Interviewer: How does the starting minibinder sit on its target, the acetolactate synthase 2 regulatory subunit from Plesiomonas?

The target is: MSHTPTSHSAMHTLVVDARFCPEVAERVLRVTRHRGFQVWAMNMVLADAADRVNIELTVCSERPVEQLSAQLGKLIDVASVCLRAVQSDSNGMLAAPHPMIRA

The starting design is: PRRYTLTFDFRRPPPASASAREAVRRLRRARSSRARLRAARAFQRAIQRYPERDFDRFLRLLRLFNRALKAVLQ

Co-folded model of the target and the binder:
Amino acid sequence: MSHTPTSHSAMHTLVVDARFCPEVAERVLRVTRHRGFQVWAMNMVLADAADRVNIELTVCSERPVEQLSAQLGKLIDVASVCLRAVQSDSNGMLAAPHPMIRA
Amino acid sequence: PRRYTLTFDFRRPPPASASAREAVRRLRRARSSRARLRAARAFQRAIQRYPERDFDRFLRLLRLFNRALKAVLQ
Repeated sequence: MSHTPTSHSAMHTLVVDARFCPEVAERVLRVTRHRGFQVWAMNMVLADAADRVNIELTVCSERPVEQLSAQLGKLIDVASVCLRAVQSDSNGMLAAPHPMIRA
Repeated sequence: PRRYTLTFDFRRPPPASASAREAVRRLRRARSSRARLRAARAFQRAIQRYPERDFDRFLRLLRLFNRALKAVLQ
């Protein structure tokens, strides 16, 4: 992992596709915080015909986000975790954008 | 198929207008997708505080909310 830490945290967006049960979002958030990531925002999307949930997390940390993605993917209810392309929140103050798009 | 989008923003909490438990009660009584979405948004507004000392309380409320949400979607 060649992630270079800066003097400030970097912002990342992860998309988690999971089976919907009452505990899955809580479990995702607990792992996220345990790994040293601050949660800035969360979007939950549910389709009415499915028992799956799509959880989009916006997180901030000095730690490599790939480690978080790998840990979330190990959760029993989680089917997949994708990193969304980096969006610049502060021009010139954070890591440069790295487009990484998963369907 | 209809979809339900629930948004939480932990950086800037909005002014709360109702308690989180009241939002859960509204969700349980909701009879339409629109009413469920309104209850979900009221819930997120009531618990968008995000200091570290409150995180365990936030997670307990989120679990309560998701249990209610699953019950009304199932």

Designer: Its strand and adjoining loops form backbone hydrogen bonds with the target from Trp40 to Asp48. Its third helix lies against target Phe20, Pro22 and the helix spanning Glu23 to Arg33. These structures and binding effects are computed, not measured, however plausible they seem.

Interviewer: The first step changes binder Asn66 to Leu, in the third helix, against target Phe20 and Pro22. What happens?

Designer: It is predicted to be tolerated, without gain, so the start remains the current lead. Leucine keeps both contacts and reaches target Met44, apparently to little effect.

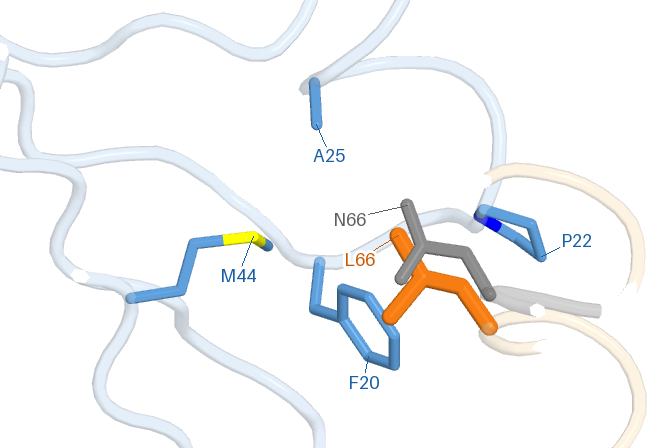
Asn66 to Leu, with the old side chain gray, the new one orange, and target Phe20, Pro22, Ala25 and Met44 blue. Only one of the repeated predictions is pictured each time, with dashes for its possible hydrogen bonds; a bond that most other predictions lack is treated as absent in the text.

Interviewer: What about Tyr4 to Val with Asp9 to Trp, in the binder's strand? Tyr4 pairs backbones with target Leu46, while Asp9 grazes target Trp40.

Designer: The pair is predicted to be severely damaging. No reliable binding arrangement emerges, and neither mutation can be blamed alone.

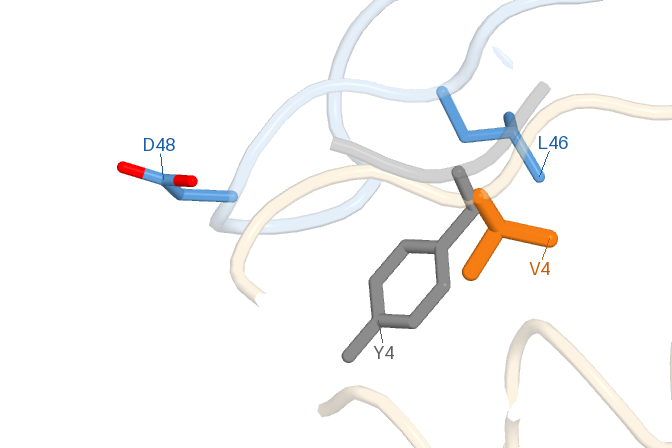
Tyr4 to Val beside target Leu46 and Asp48.

Interviewer: And Leu6 to Gly with Asp9 to Lys? Binder Leu6 pairs backbones with target Met44.

Designer: Again the prediction is severely damaging, with no dependable placement. Flexible glycine may loosen the strand, though lysine could contribute.

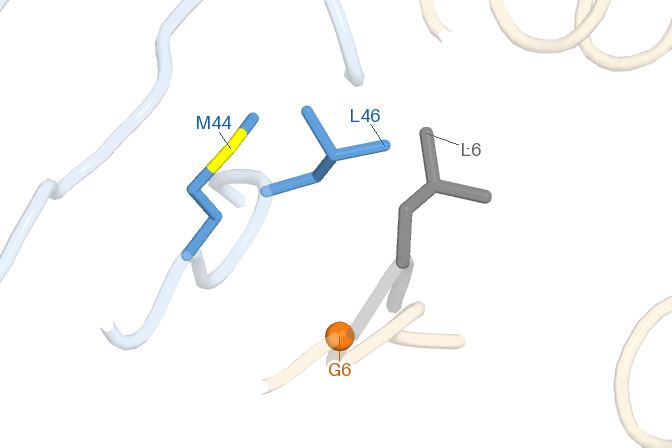
Leu6 to Gly near target Met44 and Leu46.

Interviewer: Suppose Asn66 to Leu comes with Leu59 to Phe. Binder Leu59 rests against target Glu26, Leu29 and Arg30.

Designer: That is predicted to be neutral, so neither is kept. Phenylalanine covers the same residues, leucine again reaches target Met44, and binder Arg2 loses a hydrogen bond to target Asp48.

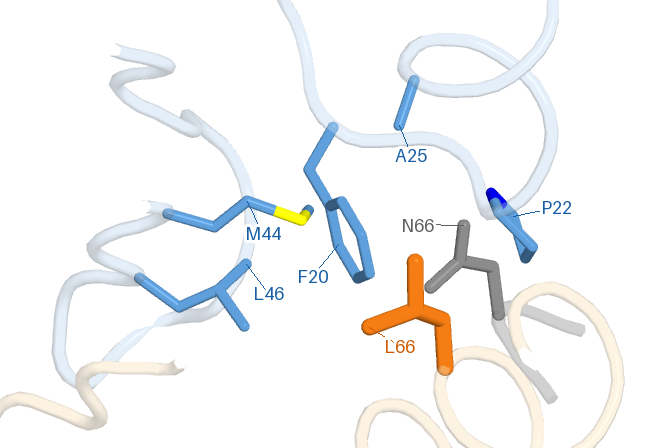
Asn66 to Leu among target Phe20, Pro22, Ala25, Met44 and Leu46.

Interviewer: Further along that helix, binder Leu69 touches target Leu46. How does Leu69 to Thr fare?

Designer: It is predicted to be damaging. Threonine only brushes target Phe20 and Leu46, suggesting this greasy patch needs a longer nonpolar side chain.

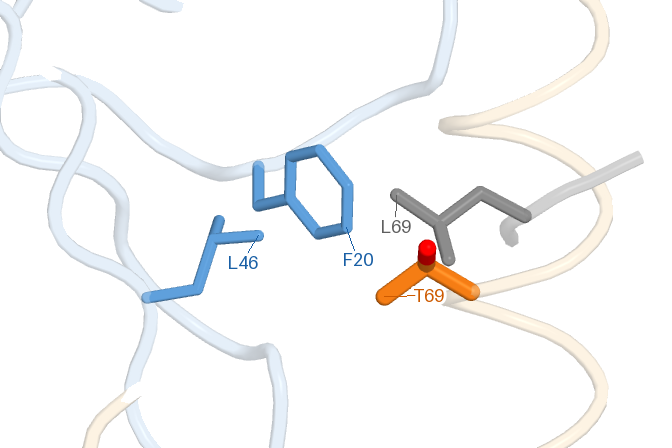
Leu69 to Thr beside target Phe20 and Leu46.

Interviewer: Next come Arg2 to Ala and Asp9 to Asn. Binder Arg2, in a loop, hydrogen-bonds to target Asp48, and Asp9 skims target Trp40.

Designer: Together they are predicted to be advantageous, and this becomes the current lead. Both positions keep their contacts, while target Asp48 gains a hydrogen bond from binder Tyr4 and packing from binder Leu73. Either mutation could be responsible.

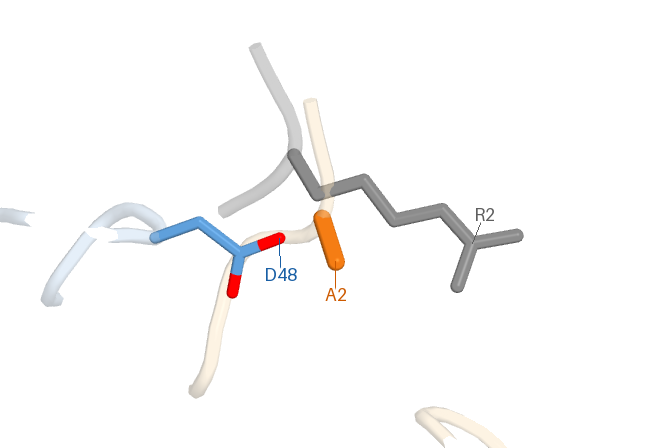
Arg2 to Ala beside target Asp48.

Interviewer: On this background, what does Asn66 to Leu do against target Phe20 and Pro22?

Designer: It is predicted to be tolerated, leaving the current lead unchanged. Leucine adds target Met44, and binder Arg67 forms a salt bridge with target Glu23, so extra contacts need not mean improvement.

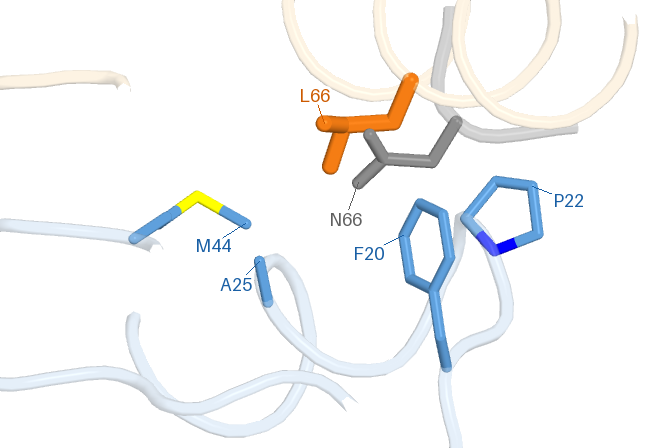
Asn66 to Leu with target Phe20, Pro22, Ala25 and Met44.

Interviewer: How about Asn9 to Arg with Arg11 to Pro? Binder Asn9 grazes target Trp40, and Arg11, in the following loop, leans on it.

Designer: This step is predicted to be severely damaging, and no credible arrangement remains. Proline might distort the loop, but its effect isn't isolated.

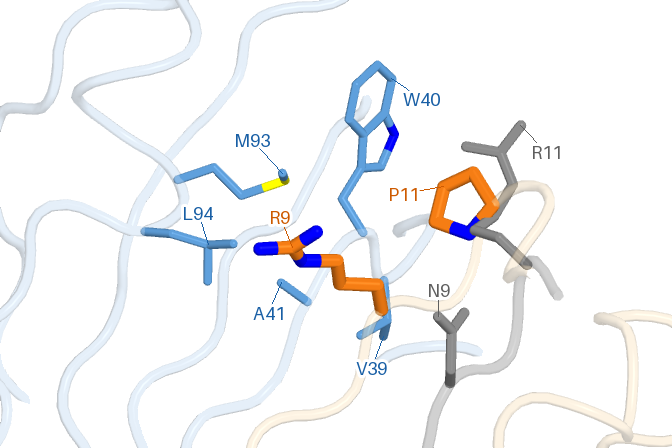
Asn9 to Arg and Arg11 to Pro near target Val39, Trp40, Ala41, Met93 and Leu94.

Interviewer: What of Leu6 to Lys, where the strand pairs with target Met44?

Designer: Strongly damaging, the prediction says. Lysine keeps the pairing and touches that methionine, but binder Ala2 and Tyr4 lose hydrogen bonds to target Asp48. Alongside the glycine result, this suggests a preference for a hydrophobic side chain.

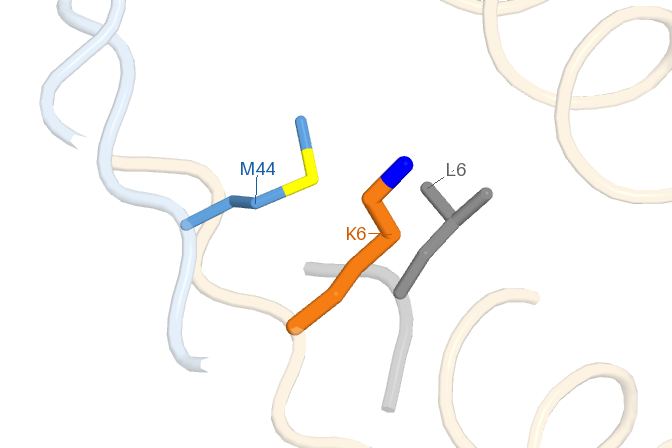
Leu6 to Lys beside target Met44.

Interviewer: And Asn9 to Tyr alone, at the fringe of target Trp40?

Designer: It is predicted to be highly damaging. Tyrosine settles against target Ala41, which doesn't explain the loss. Every larger residue tried here accompanies a steep decline, so size may matter.

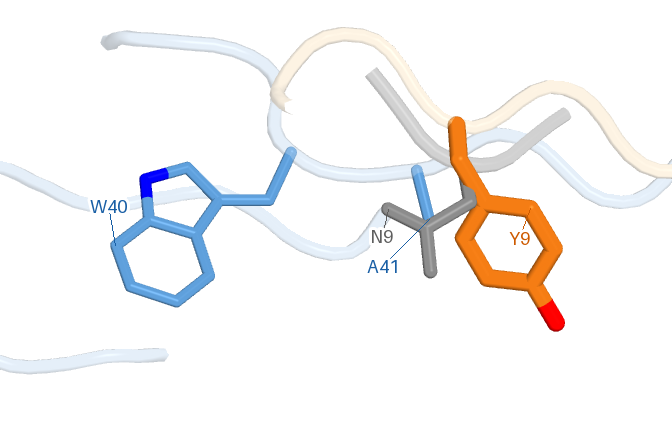
Asn9 to Tyr near target Trp40 and Ala41.

Interviewer: Take Phe10 to Tyr with Phe55 to Trp. Binder Phe10 covers target Val39, Trp40 and Ala41, while Phe55, in the third helix, meets target Leu29 and Arg33.

Designer: These are predicted to be severely damaging. Tryptophan adds target Val39, but binder Tyr10 lacks the backbone bond to target Trp40, and binder Ala2 loses a bond to target Asp48. The bulkier pair may disturb strand pairing.

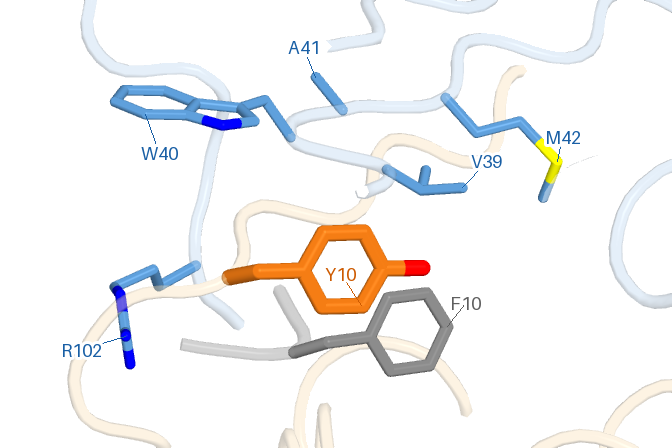
Phe10 to Tyr among target Val39, Trp40, Ala41, Met42 and Arg102.

Interviewer: What about Thr5 to Val with Arg11 to Tyr? The originals touch target Val45 and Trp40, respectively.

Designer: The combination is predicted to be damaging. Valine adds target His98 and tyrosine bonds to target Trp40's backbone, but several contacts with target Asp48 disappear, perhaps outweighing the gains.

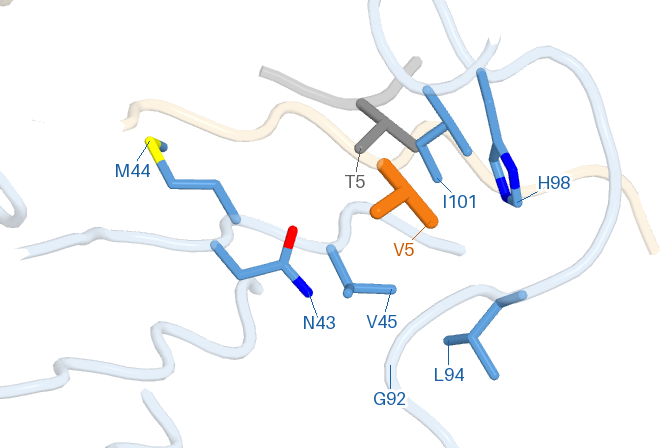
Thr5 to Val, with the old binder overlaid on the new pose, near target Asn43, Met44, Val45 and His98.

Interviewer: And Phe8 to Met with Leu59 to Tyr? Binder Phe8 pairs with and rests on target Met42, while Leu59 contacts target Glu26, Leu29 and Arg30.

Designer: A damaging effect is predicted. Both replacements keep those contacts, but binder Phe55 leaves target Leu29, possibly reflecting poorer packing between the helices.

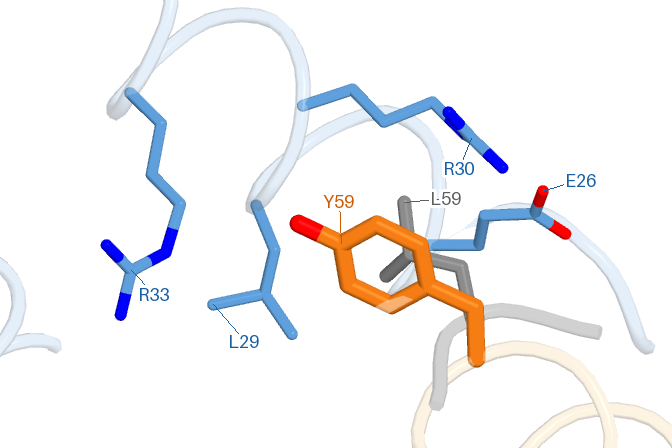
Leu59 to Tyr against target Glu26, Leu29, Arg30 and Arg33.

Interviewer: Another step combines Arg3 to Phe with Phe10 to Leu. Binder Arg3 skims target Val45 through Ala47, and Phe10 covers target Val39 through Ala41.

Designer: It is predicted to be very damaging. The new phenylalanine reaches target Ala47 and Arg102. Leucine keeps the backbone bond but lies only against target Val39, so losing the ring's broad surface may contribute.

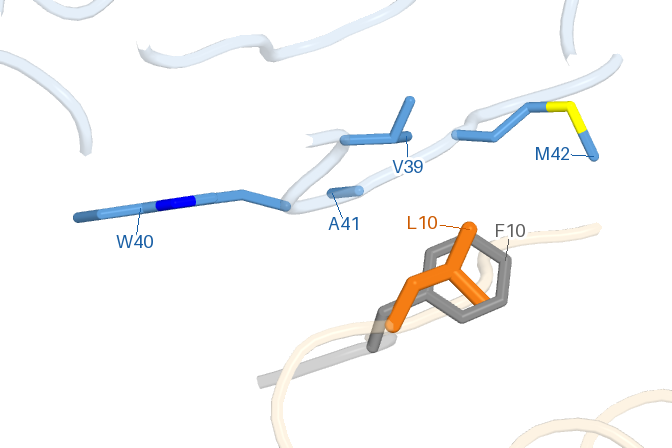
Phe10 to Leu beside target Val39, Trp40, Ala41 and Met42.

Interviewer: Binder Pro51, in the second helix, has no persistent target contact. What does Pro51 to Tyr do?

Designer: It is predicted to be advantageous and joins the current lead. Tyrosine makes a backbone-involving hydrogen bond with target Arg33 and rests on target Val39. Extending the interface probably outweighs the contacts binder Tyr4 and Leu73 lose with target Asp48.

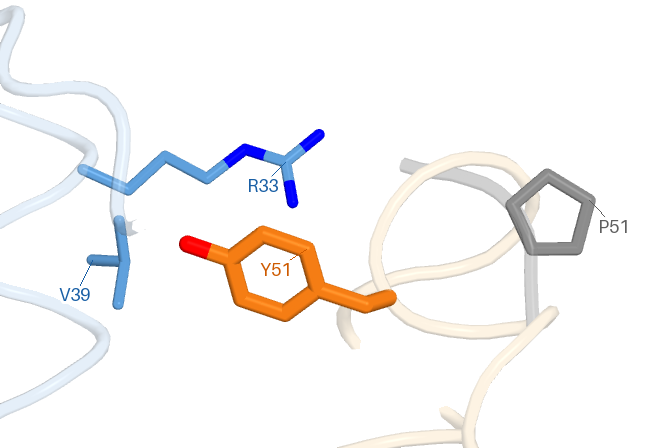
Pro51 to Tyr, with the old binder overlaid on the new pose, near target Arg33 and Val39.

Interviewer: How about Phe8 to Val with Lys70 to Ile? Binder Phe8 sits on target Met42, while Lys70 touches target Phe20 and bonds to its backbone.

Designer: The prediction is severely damaging. Valine keeps the backbone pairing but loses the packing. Isoleucine touches target Phe20, Cys21 and Pro22 without the hydrogen bond. Either loss could matter.

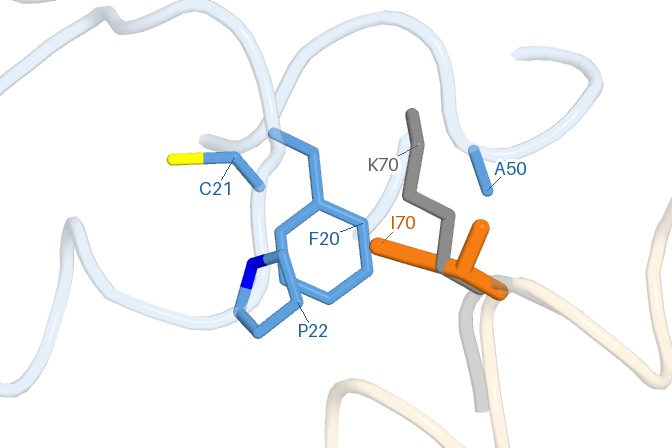
Lys70 to Ile near target Phe20, Cys21, Pro22 and Ala50.

Interviewer: And Arg41 to Glu with Ile47 to Ser? Both lie in the binder's second helix, without lasting target contacts.

Designer: They are predicted to be advantageous, and both enter the current lead. Neither engages the target, though binder Phe10 now reaches target Met42. The contacts offer no clear explanation.

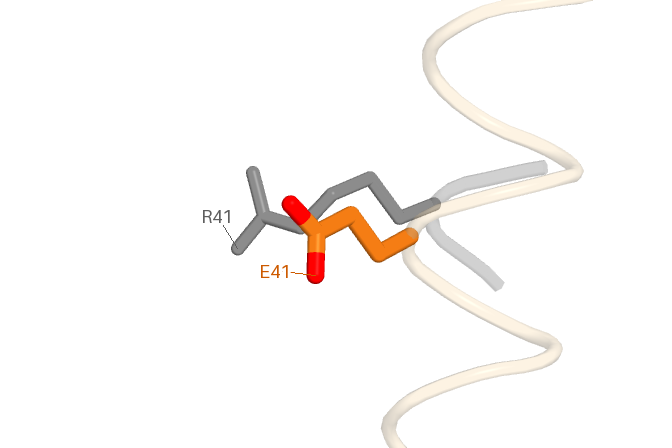
Arg41 to Glu, with no target residue close enough to draw.

Interviewer: What about Leu27 to Ile with Asn66 to Pro? Binder Leu27, in the first helix, has no regular target contact, while Asn66 meets target Phe20 and Pro22.

Designer: That is predicted to be damaging. Proline retains both contacts and binder Phe8 gains target Met44. Proline may strain the helix, although isoleucine could share the blame.

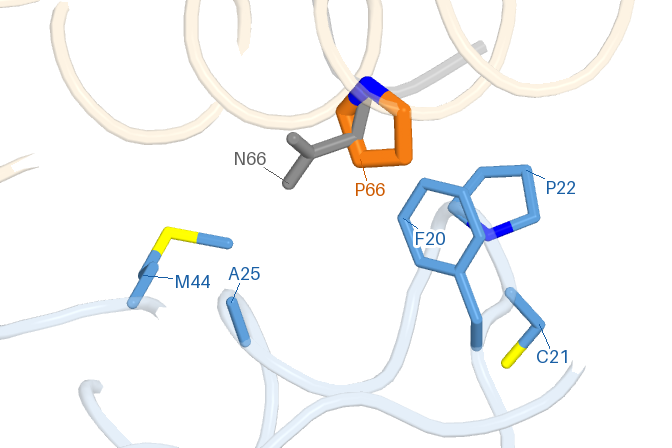
Asn66 to Pro among target Phe20, Cys21, Pro22, Ala25 and Met44.

Interviewer: Which design comes out best overall?

Designer: The one carrying Arg2 to Ala, Asp9 to Asn, Arg41 to Glu, Ile47 to Ser and Pro51 to Tyr. Together these are predicted to be strongly advantageous over the start, with a confidently modelled interface.

Its sequence is: PARYTLTFNFRRPPPASASAREAVRRLRRARSSRARLRAAEAFQRASQRYYERDFDRFLRLLRLFNRALKAVLQ

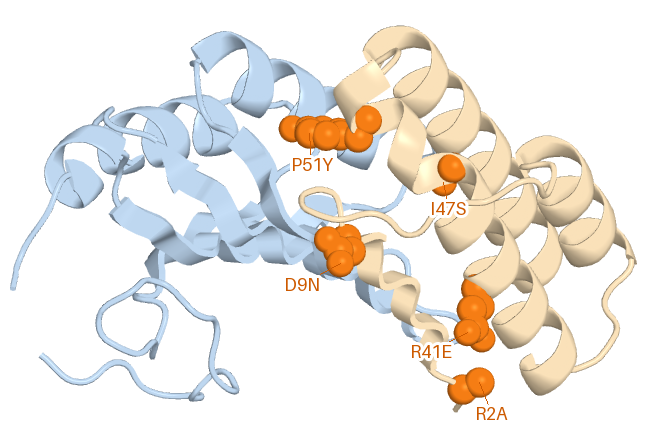
The final complex, with the target pale blue, the binder pale orange and side chains differing from the start as orange spheres.

Interviewer: So what does this target want from a binder?

Designer: The predictions favor backbone pairing along target Trp40 to Asp48, with hydrophobic leucine at binder position 6, phenylalanines at 8 and 10, and a small polar residue at 9. They also favor binder Tyr51 against target Arg33 and Val39.

On the binder's third helix, nonpolar Phe55, Phe58 and Leu59 cover target Leu29, and Leu69 meets target Leu46. Binder Asp56, Arg63 and Arg67 form salt bridges with target Arg30, Glu26 and Glu23, respectively, and binder Lys70 bonds to target Phe20. Binder position 66 accepts asparagine or leucine.

In the binder, the predictions disfavor lysine at 6, tyrosine at 9 and threonine at 69. Less certainly, since those mutations come in pairs, they discourage glycine in the strand, proline at 11 or 66, and replacing Phe8 or Phe10.